Designing a minibinder for actin-related protein 2/3 complex subunit 5

The target is actin-related protein 2/3 complex subunit 5.

Target sequence: MAKNTSSNAFRKIDVDQYNEDNFREDDGVESAAAGPDESEITTLLTQGKSVEALLSALQNAPLRCKNQNVKDHALNITLRVLLSIKSTQMDQAIDTLDQNDLIDVLMKYIYRGFEIPSEGSSGHLLQWHEKAFAKGGVGCIVRVLSDTNRA

Starting binder: MESIREIRIREVEAALERVEHIEKIFERHAEKNPHDEKALKKFKKYIEELKKELKKELKELLQ

A model of the two together, with the target as the first chain:
């Protein structure tokens, strides 16, 4: 009966209350422990679908995993994808990641990449950082730097 | 075990400590990779702005 609004208020309430904060499926430890599917990432990269590869890598980031080998493998794959994406594609990638609530995850990997620099990587990662910061602001950086679940 | 405010204070303090660590890493990187120096100077300016914002938040939390 109280559905008398133009459904704007209902849609707003539903989104805010239901799944904006913390998706319970991320508590499904069996998925998060696996990290990115390297075969899927490789296939996407060979098809020229680098933005999709990044999305897949970040959606499966093993941030709560206790196995350092799993985390290191995911880090290696994810940084390789980040460094493969041309500057001209970064805005599209950022918009896609923002729509999927993955800017904080992206920023975690950017900061890990800063900690293990390779030839030419810092300049590329600085471009990523600037674009991610434009979406997430200072709050994103504070969350990333203070969270014990690191990339 | 901690209040929300105390948790936030610890989070901001940890962030400041990590930023200092990353700055040291960047200084070492610049020494080994001179061609990245210009980009790293830009990042250093950004880091200084970030530190100002974190310290401002910490001051507000501690009052």
């Amino acid at each position: 009966m109280a559905k008398n609004t133009s459904s704007n208020a209902f849609r707003k309430i539903d989104v805010d209350q239901y799944n904006e904060d913390n998706f319970r499926e991320d508590d499904g430890v069996e998925s998060a422990a696996a990290g990115p599917d390297e075969s899927e990432i490789t296939t996407l990269l060979t098809q020229g679908k680098s933005v999709e590869a990044l999305l897949s890598a970040l959606q499966n980031a093993p941030l709560r995993c206790k196995n350092q080998n799993v985390k290191d493998h995911a880090l290696n794959i994810t940084l390789r994808v980040l460094l493969s994406i041309k500057s001209t594609q970064m805005d599209q990638a950022i918009d896609t990641l923002d729509q999927n609530d993955l800017i904080d995850v992206l920023m975690k990997y950017i900061y890990r990449g800063f900690e293990i620099p390779s030839e030419g990587s810092s300049g590329h990662l600085l471009q990523w950082h600037e674009k991610a910061f434009a979406k997430g602001g200072v709050g994103c950086i504070v969350r990333v730097l203070s969270d014990t679940n690191r990339a | 075990m901690e209040s929300i405010r105390e948790i936030r204070i610890r989070e901001v303090e940890a962030a400041l400590e990590r930023v200092e660590h990353i700055e040291k890493i960047f200084e070492r990187h610049a020494e080994k990779n001179p061609h990245d120096e210009k980009a790293l100077k830009k990042f250093k300016k950004y880091i200084e702005e970030l530190k100002k914002e974190l310290k401002k938040e910490l001051k507000e939390l501690l009052q």

Every structure and binding outcome here is computed rather than measured.

The first design makes two replacements in the binder, Arg8→Asn in helix 1 and Glu53→Tyr in helix 2. The parent, meaning the best design so far, is the starting binder, whose position on the target is too uncertain to assign contacts. Predicted binding worsens, and the variant cannot be placed reliably either.

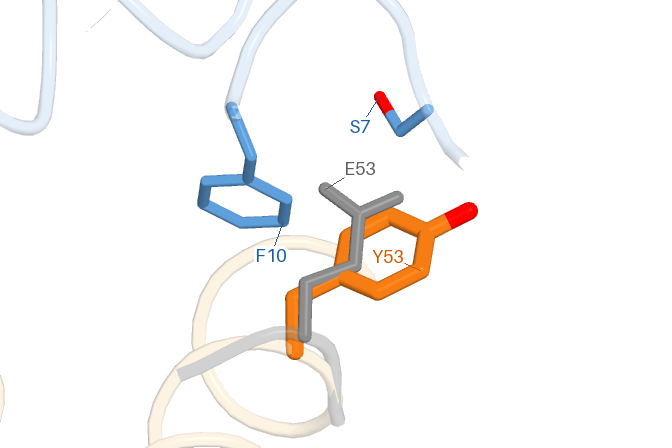
Glu53→Tyr near target Ser7 and Phe10, with the parent overlaid on the new pose, the old side chain gray, the new one orange and target residues blue. Each close-up shows one of several predicted models, with close polar atoms joined by dashes; only those that persist from model to model count as bonds in the text.

Next come Glu11→Thr and Ile25→Leu in helix 1, with Phe43→Leu in helix 2, again with no established contacts. The modelled grip loosens. No dependable interface emerges to explain why.

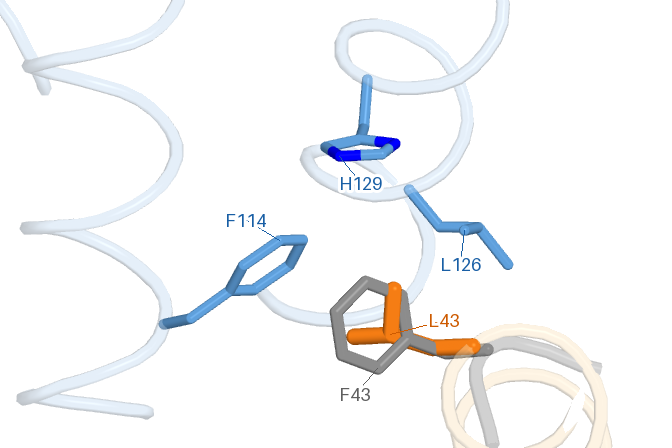
Phe43→Leu with target Phe114, Leu126 and His129.

Arg18→Glu reverses a charge in helix 1, while Ala39→Gly removes a methyl group from helix 2. Predicted engagement with the target is reduced. Glycine can destabilize a helix, but the placement stays uncertain and neither replacement can be singled out.

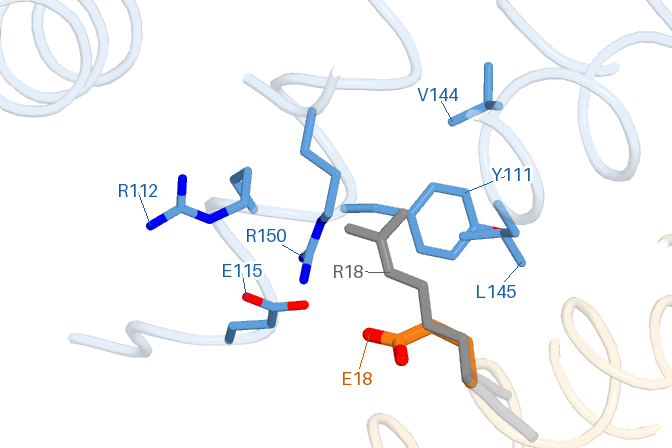
Arg18→Glu among target residues including Arg112, Glu115 and Arg150.

Another design pairs Arg18→Met with Phe43→Leu, giving up a positive charge and an aromatic ring. The prediction is weaker binding, still without a trustworthy pose.

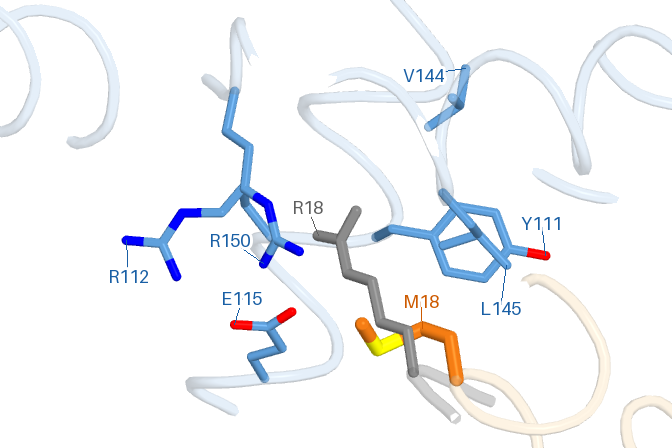
Arg18→Met among target residues including Glu115, Leu145 and Arg150.

Ala15→Ser and Ile25→Val in helix 1 accompany Asp36→Phe in helix 2. Binding is predicted to worsen. Serine and valine suit helices less well than the residues they replace, though no reliable contacts point to a cause.

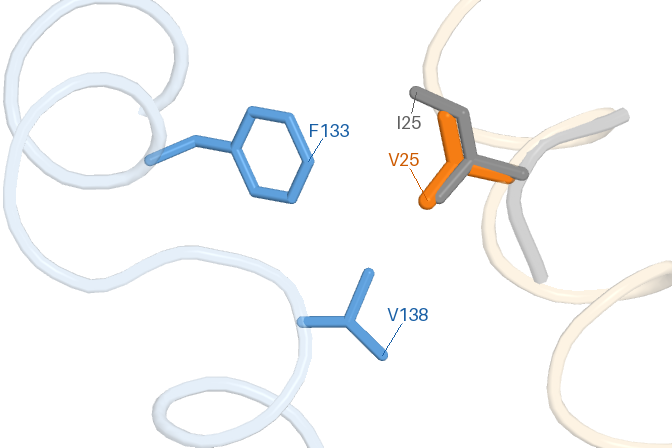
Ile25→Val near target Phe133 and Val138, with the parent overlaid on the new pose.

Ala15→Phe, on its own, puts a large ring on helix 1. The computed grip slackens, and the added hydrophobic surface brings no definite docking site.

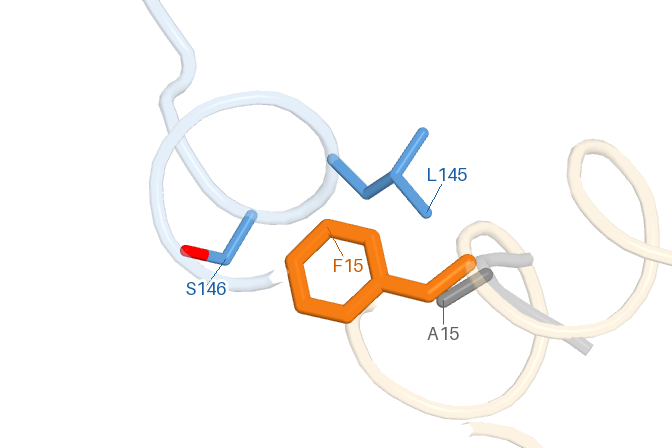
Ala15→Phe near target Leu145 and Ser146, with the parent overlaid on the new pose.

Glu57→Asp shortens an acidic side chain late in helix 2. Predicted engagement falls. The pose remains unresolved, although aspartate's lower helix propensity could play a part.

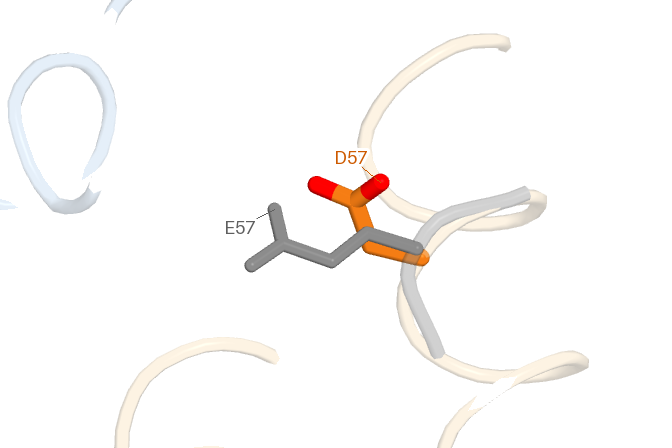
Glu57→Asp, with the parent overlaid on the new pose and no target residue close enough to draw.

Ala14→Arg in helix 1 comes with Tyr46→His in helix 2, neither old residue having a known partner. The prediction is stronger binding, and this design becomes the parent. The binder now has a defined pose, in which Arg14 brushes target Leu145 and Ser146 while His46 makes no lasting contact. Such sparse contacts do not explain the gain or show which replacement supplies it.

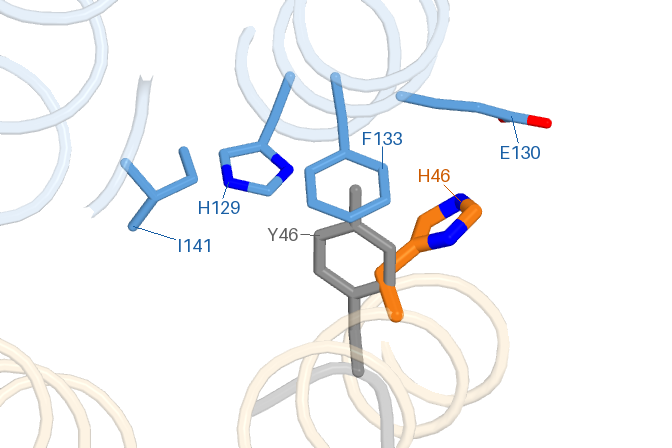
Tyr46→His with target His129, Glu130, Phe133 and Ile141.

Phe43→Tyr and Glu49→Asn both alter helix 2. In the parent, Phe43 rests against target Phe114 and Leu126, and Glu49 grazes target Phe133. Predicted binding worsens, and the pose becomes uncertain again. Tyrosine's hydroxyl may fit poorly against a hydrophobic patch, but either replacement could be responsible.

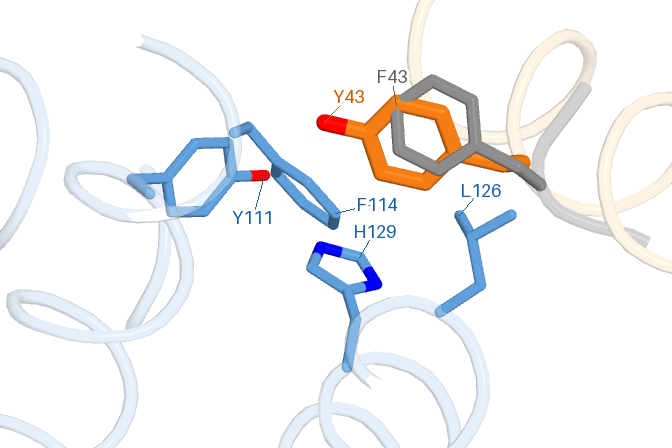
Phe43→Tyr with target Tyr111, Phe114, Leu126 and His129.

Asp36→Leu changes a helix 2 residue with no consistent target contact. The modelled grip loosens, and the binder loses its defined placement. Contacts offer no explanation; the aspartate might help stabilize the binder's own helix.

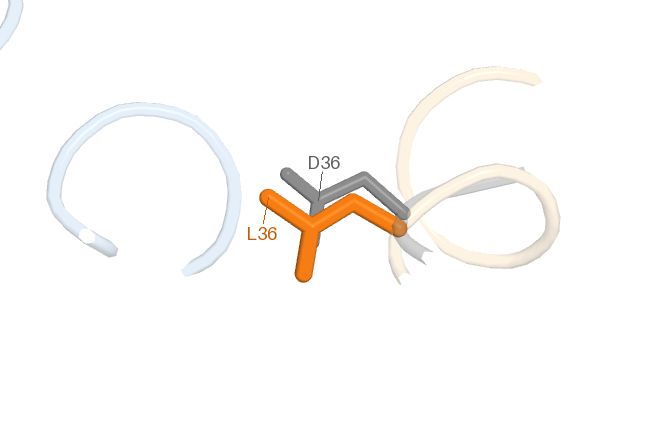
Asp36→Leu, with the variant overlaid on the parent's pose and no target residue close enough to draw.

Ala15→Tyr, Ala39→Val and Glu49→Phe each add bulk. The two alanines sit against target Leu145 and Leu126 respectively, while Glu49 skims target Phe133. Predicted engagement drops sharply, and no reliable pose remains. Crowding where the alanines fit closely is plausible, though the three effects cannot be separated.

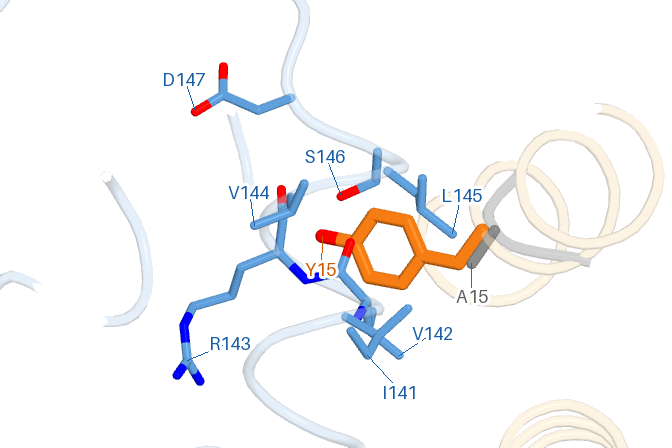
Ala15→Tyr beside target Ile141 through Asp147, with the variant overlaid on the parent's pose.

Ala15→Gly and Val19→Leu lie a turn apart in helix 1, where Ala15 presses on target Leu145 and Val19 just reaches it. The prediction is weaker binding. Leu19 now packs against that leucine, while Gly15 keeps only a faint contact. The longer side chain may not make up for the lost methyl group and a more flexible helix.

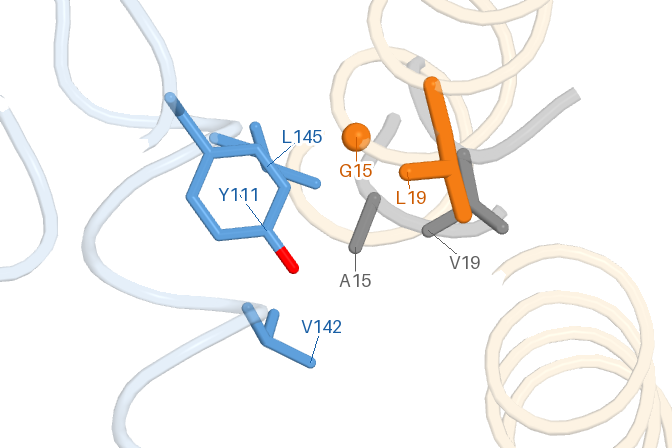
Ala15→Gly and Val19→Leu with target Tyr111, Val142 and Leu145.

Phe43→Tyr returns alone, changing the ring that lies on target Phe114 and Leu126. Predicted binding worsens greatly, and the binder can no longer be placed with confidence. One hydroxyl is the only difference, which suggests that this hydrophobic site lacks room or a hydrogen-bond partner for it.

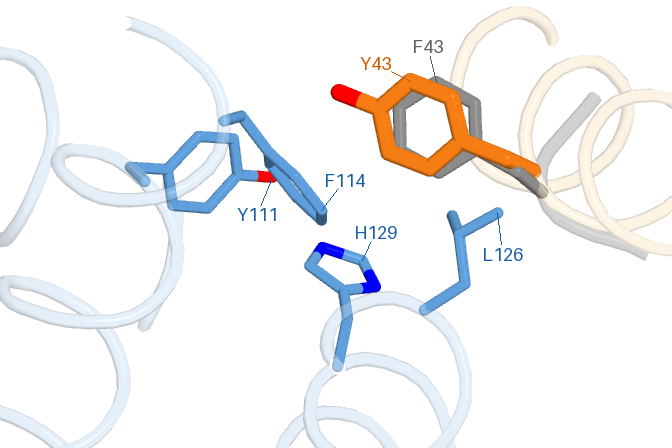
Phe43→Tyr with target Tyr111, Phe114, Leu126 and His129.

Leu50→Gly removes a helix 2 side chain that leans on target Ile141. The modelled grip tightens greatly, making this the new parent. Gly50 only grazes target Val138, Ile141 and Val142, but contacts shift elsewhere. Binder Arg8 gains a hydrogen bond to target Ser146, and binder Phe43 reaches target Tyr111. Binder Arg18 trades a hydrogen bond to the backbone of target Leu145 for a salt bridge with target Glu115. Binder Ile22 and Glu53 lose their packing on target Phe114 and Val138 respectively. The leucine probably propped the binder away from the surface, and removing it lets the helices reseat.

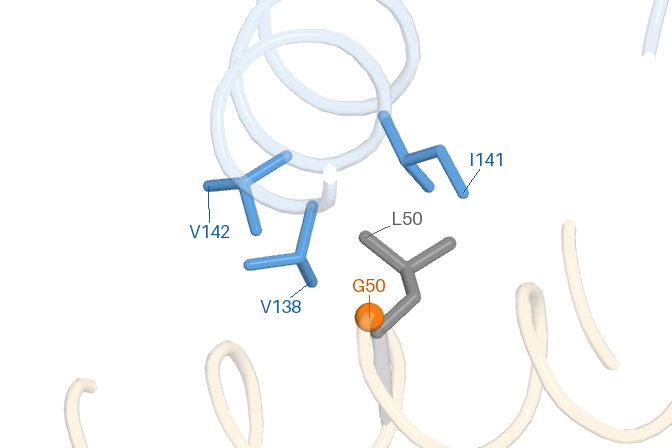
Leu50→Gly with target Val138, Ile141 and Val142, with the previous binder overlaid on the new pose.

The next design combines Glu11→Arg, Arg18→Gln and Lys42→Thr. Glu11 lies against target Ser146 and Thr148, and Lys42 forms a salt bridge with target Glu130. Arg18 pairs with target Glu115 and also contacts target Leu145 and the like-charged Arg150. Predicted engagement is reduced. Arg11 keeps only target Thr148, Gln18 makes just glancing contacts, and Thr42 touches target Glu130 without a charge to offer. Nearby packing also shuffles, but losing both salt bridges is the likeliest cost.

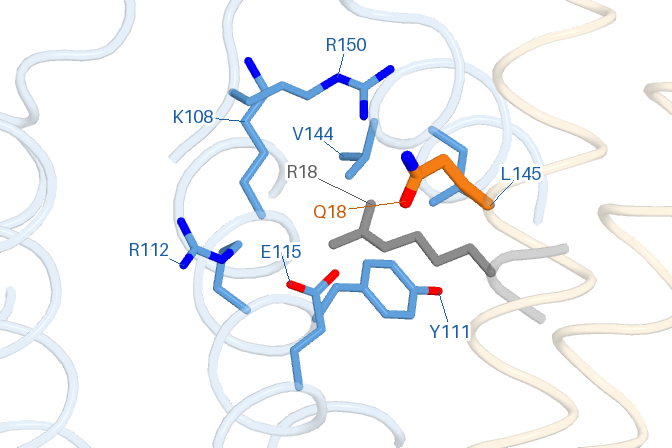
Arg18→Gln among target residues including Glu115, Leu145 and Arg150.

Glu11→Gln comes with Leu40→Phe and Glu53→Lys. In the parent, Glu11 meets target Ser146 and Thr148, Leu40 rests on target Leu126, and Glu53 lightly touches target Val138 and Val142. The prediction is essentially unchanged binding, so the parent stays. Gln11 hydrogen-bonds to target Thr148 and Lys53 lies against both valines, while Phe40 largely loses target Leu126. The gains and losses may cancel.

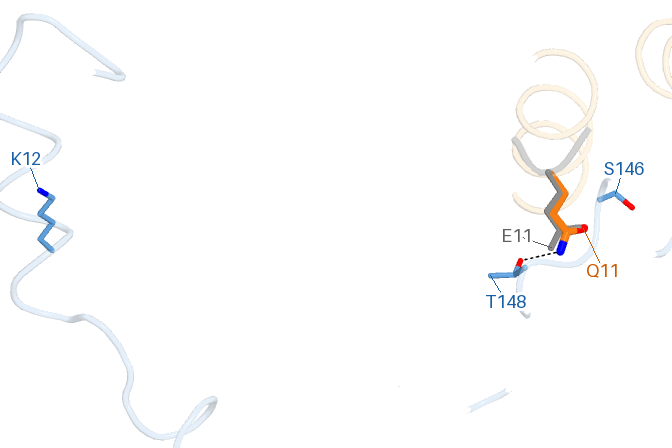
Glu11→Gln with target Lys12, Ser146 and Thr148.

Val12→Thr and Phe26→Leu in helix 1 join Ile47→Met in helix 2. Val12 has no persistent partner, Phe26 covers target Phe114 and Leu126, and Ile47 touches target Tyr111. Predicted binding improves, and all three replacements are kept. Thr12 still makes no steady contact, Leu26 retains only target Phe114, and Met47 spans target Tyr111 and Ile141. Binder Ile22 regains target Phe114, although the Arg8 hydrogen bond and the packing of binder Val19 and Leu40 are lost. Flexible methionine may fill the hydrophobic surface better than branched isoleucine, but its contribution is not isolated.

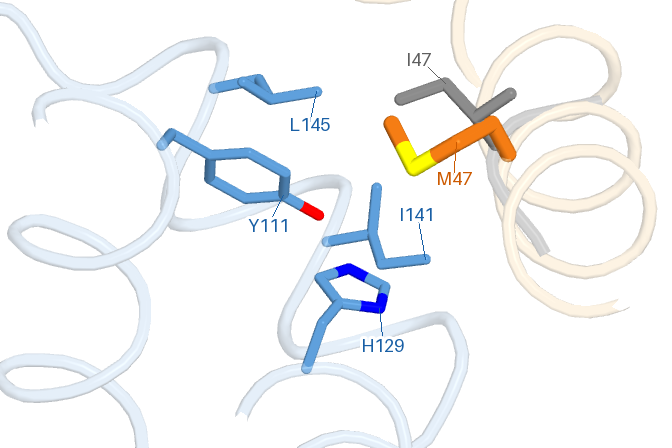
Ile47→Met with target Tyr111, His129, Ile141 and Leu145.

This last design is the best overall, with a confidently modelled interface and far better predicted binding than the start. It carries Val12→Thr, Ala14→Arg, Phe26→Leu, Tyr46→His, Ile47→Met and Leu50→Gly.

Final binder: MESIREIRIRETERALERVEHIEKILERHAEKNPHDEKALKKFKKHMEEGKKELKKELKELLQ

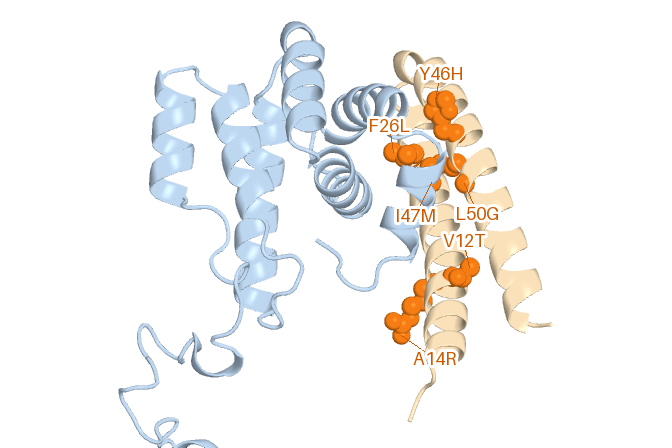
The final complex, with the target pale blue, the binder pale orange and side chains that differ from the start as orange spheres.

The predictions favor a hydrophobic center on the binder, with Phe43 against target Tyr111, Phe114, Leu126 and His129, supported by aliphatic side chains at binder positions 22, 26 and 47. Further along helix 2, His46 meets target Phe133, and Glu49, Glu53 and Leu54 cover target Val138 and Val142. Positive side chains at binder positions 18 and 42 appear to suit target Glu115 and Glu130.

Small residues matter too. The models strongly prefer glycine to leucine at binder position 50, and they retain alanine at 15 and 39, facing target Leu145 and Leu126. They most clearly disfavor tyrosine at 43, and also argue against a bulky ring at 15, leucine in place of Asp36, and designs that give up both salt bridges.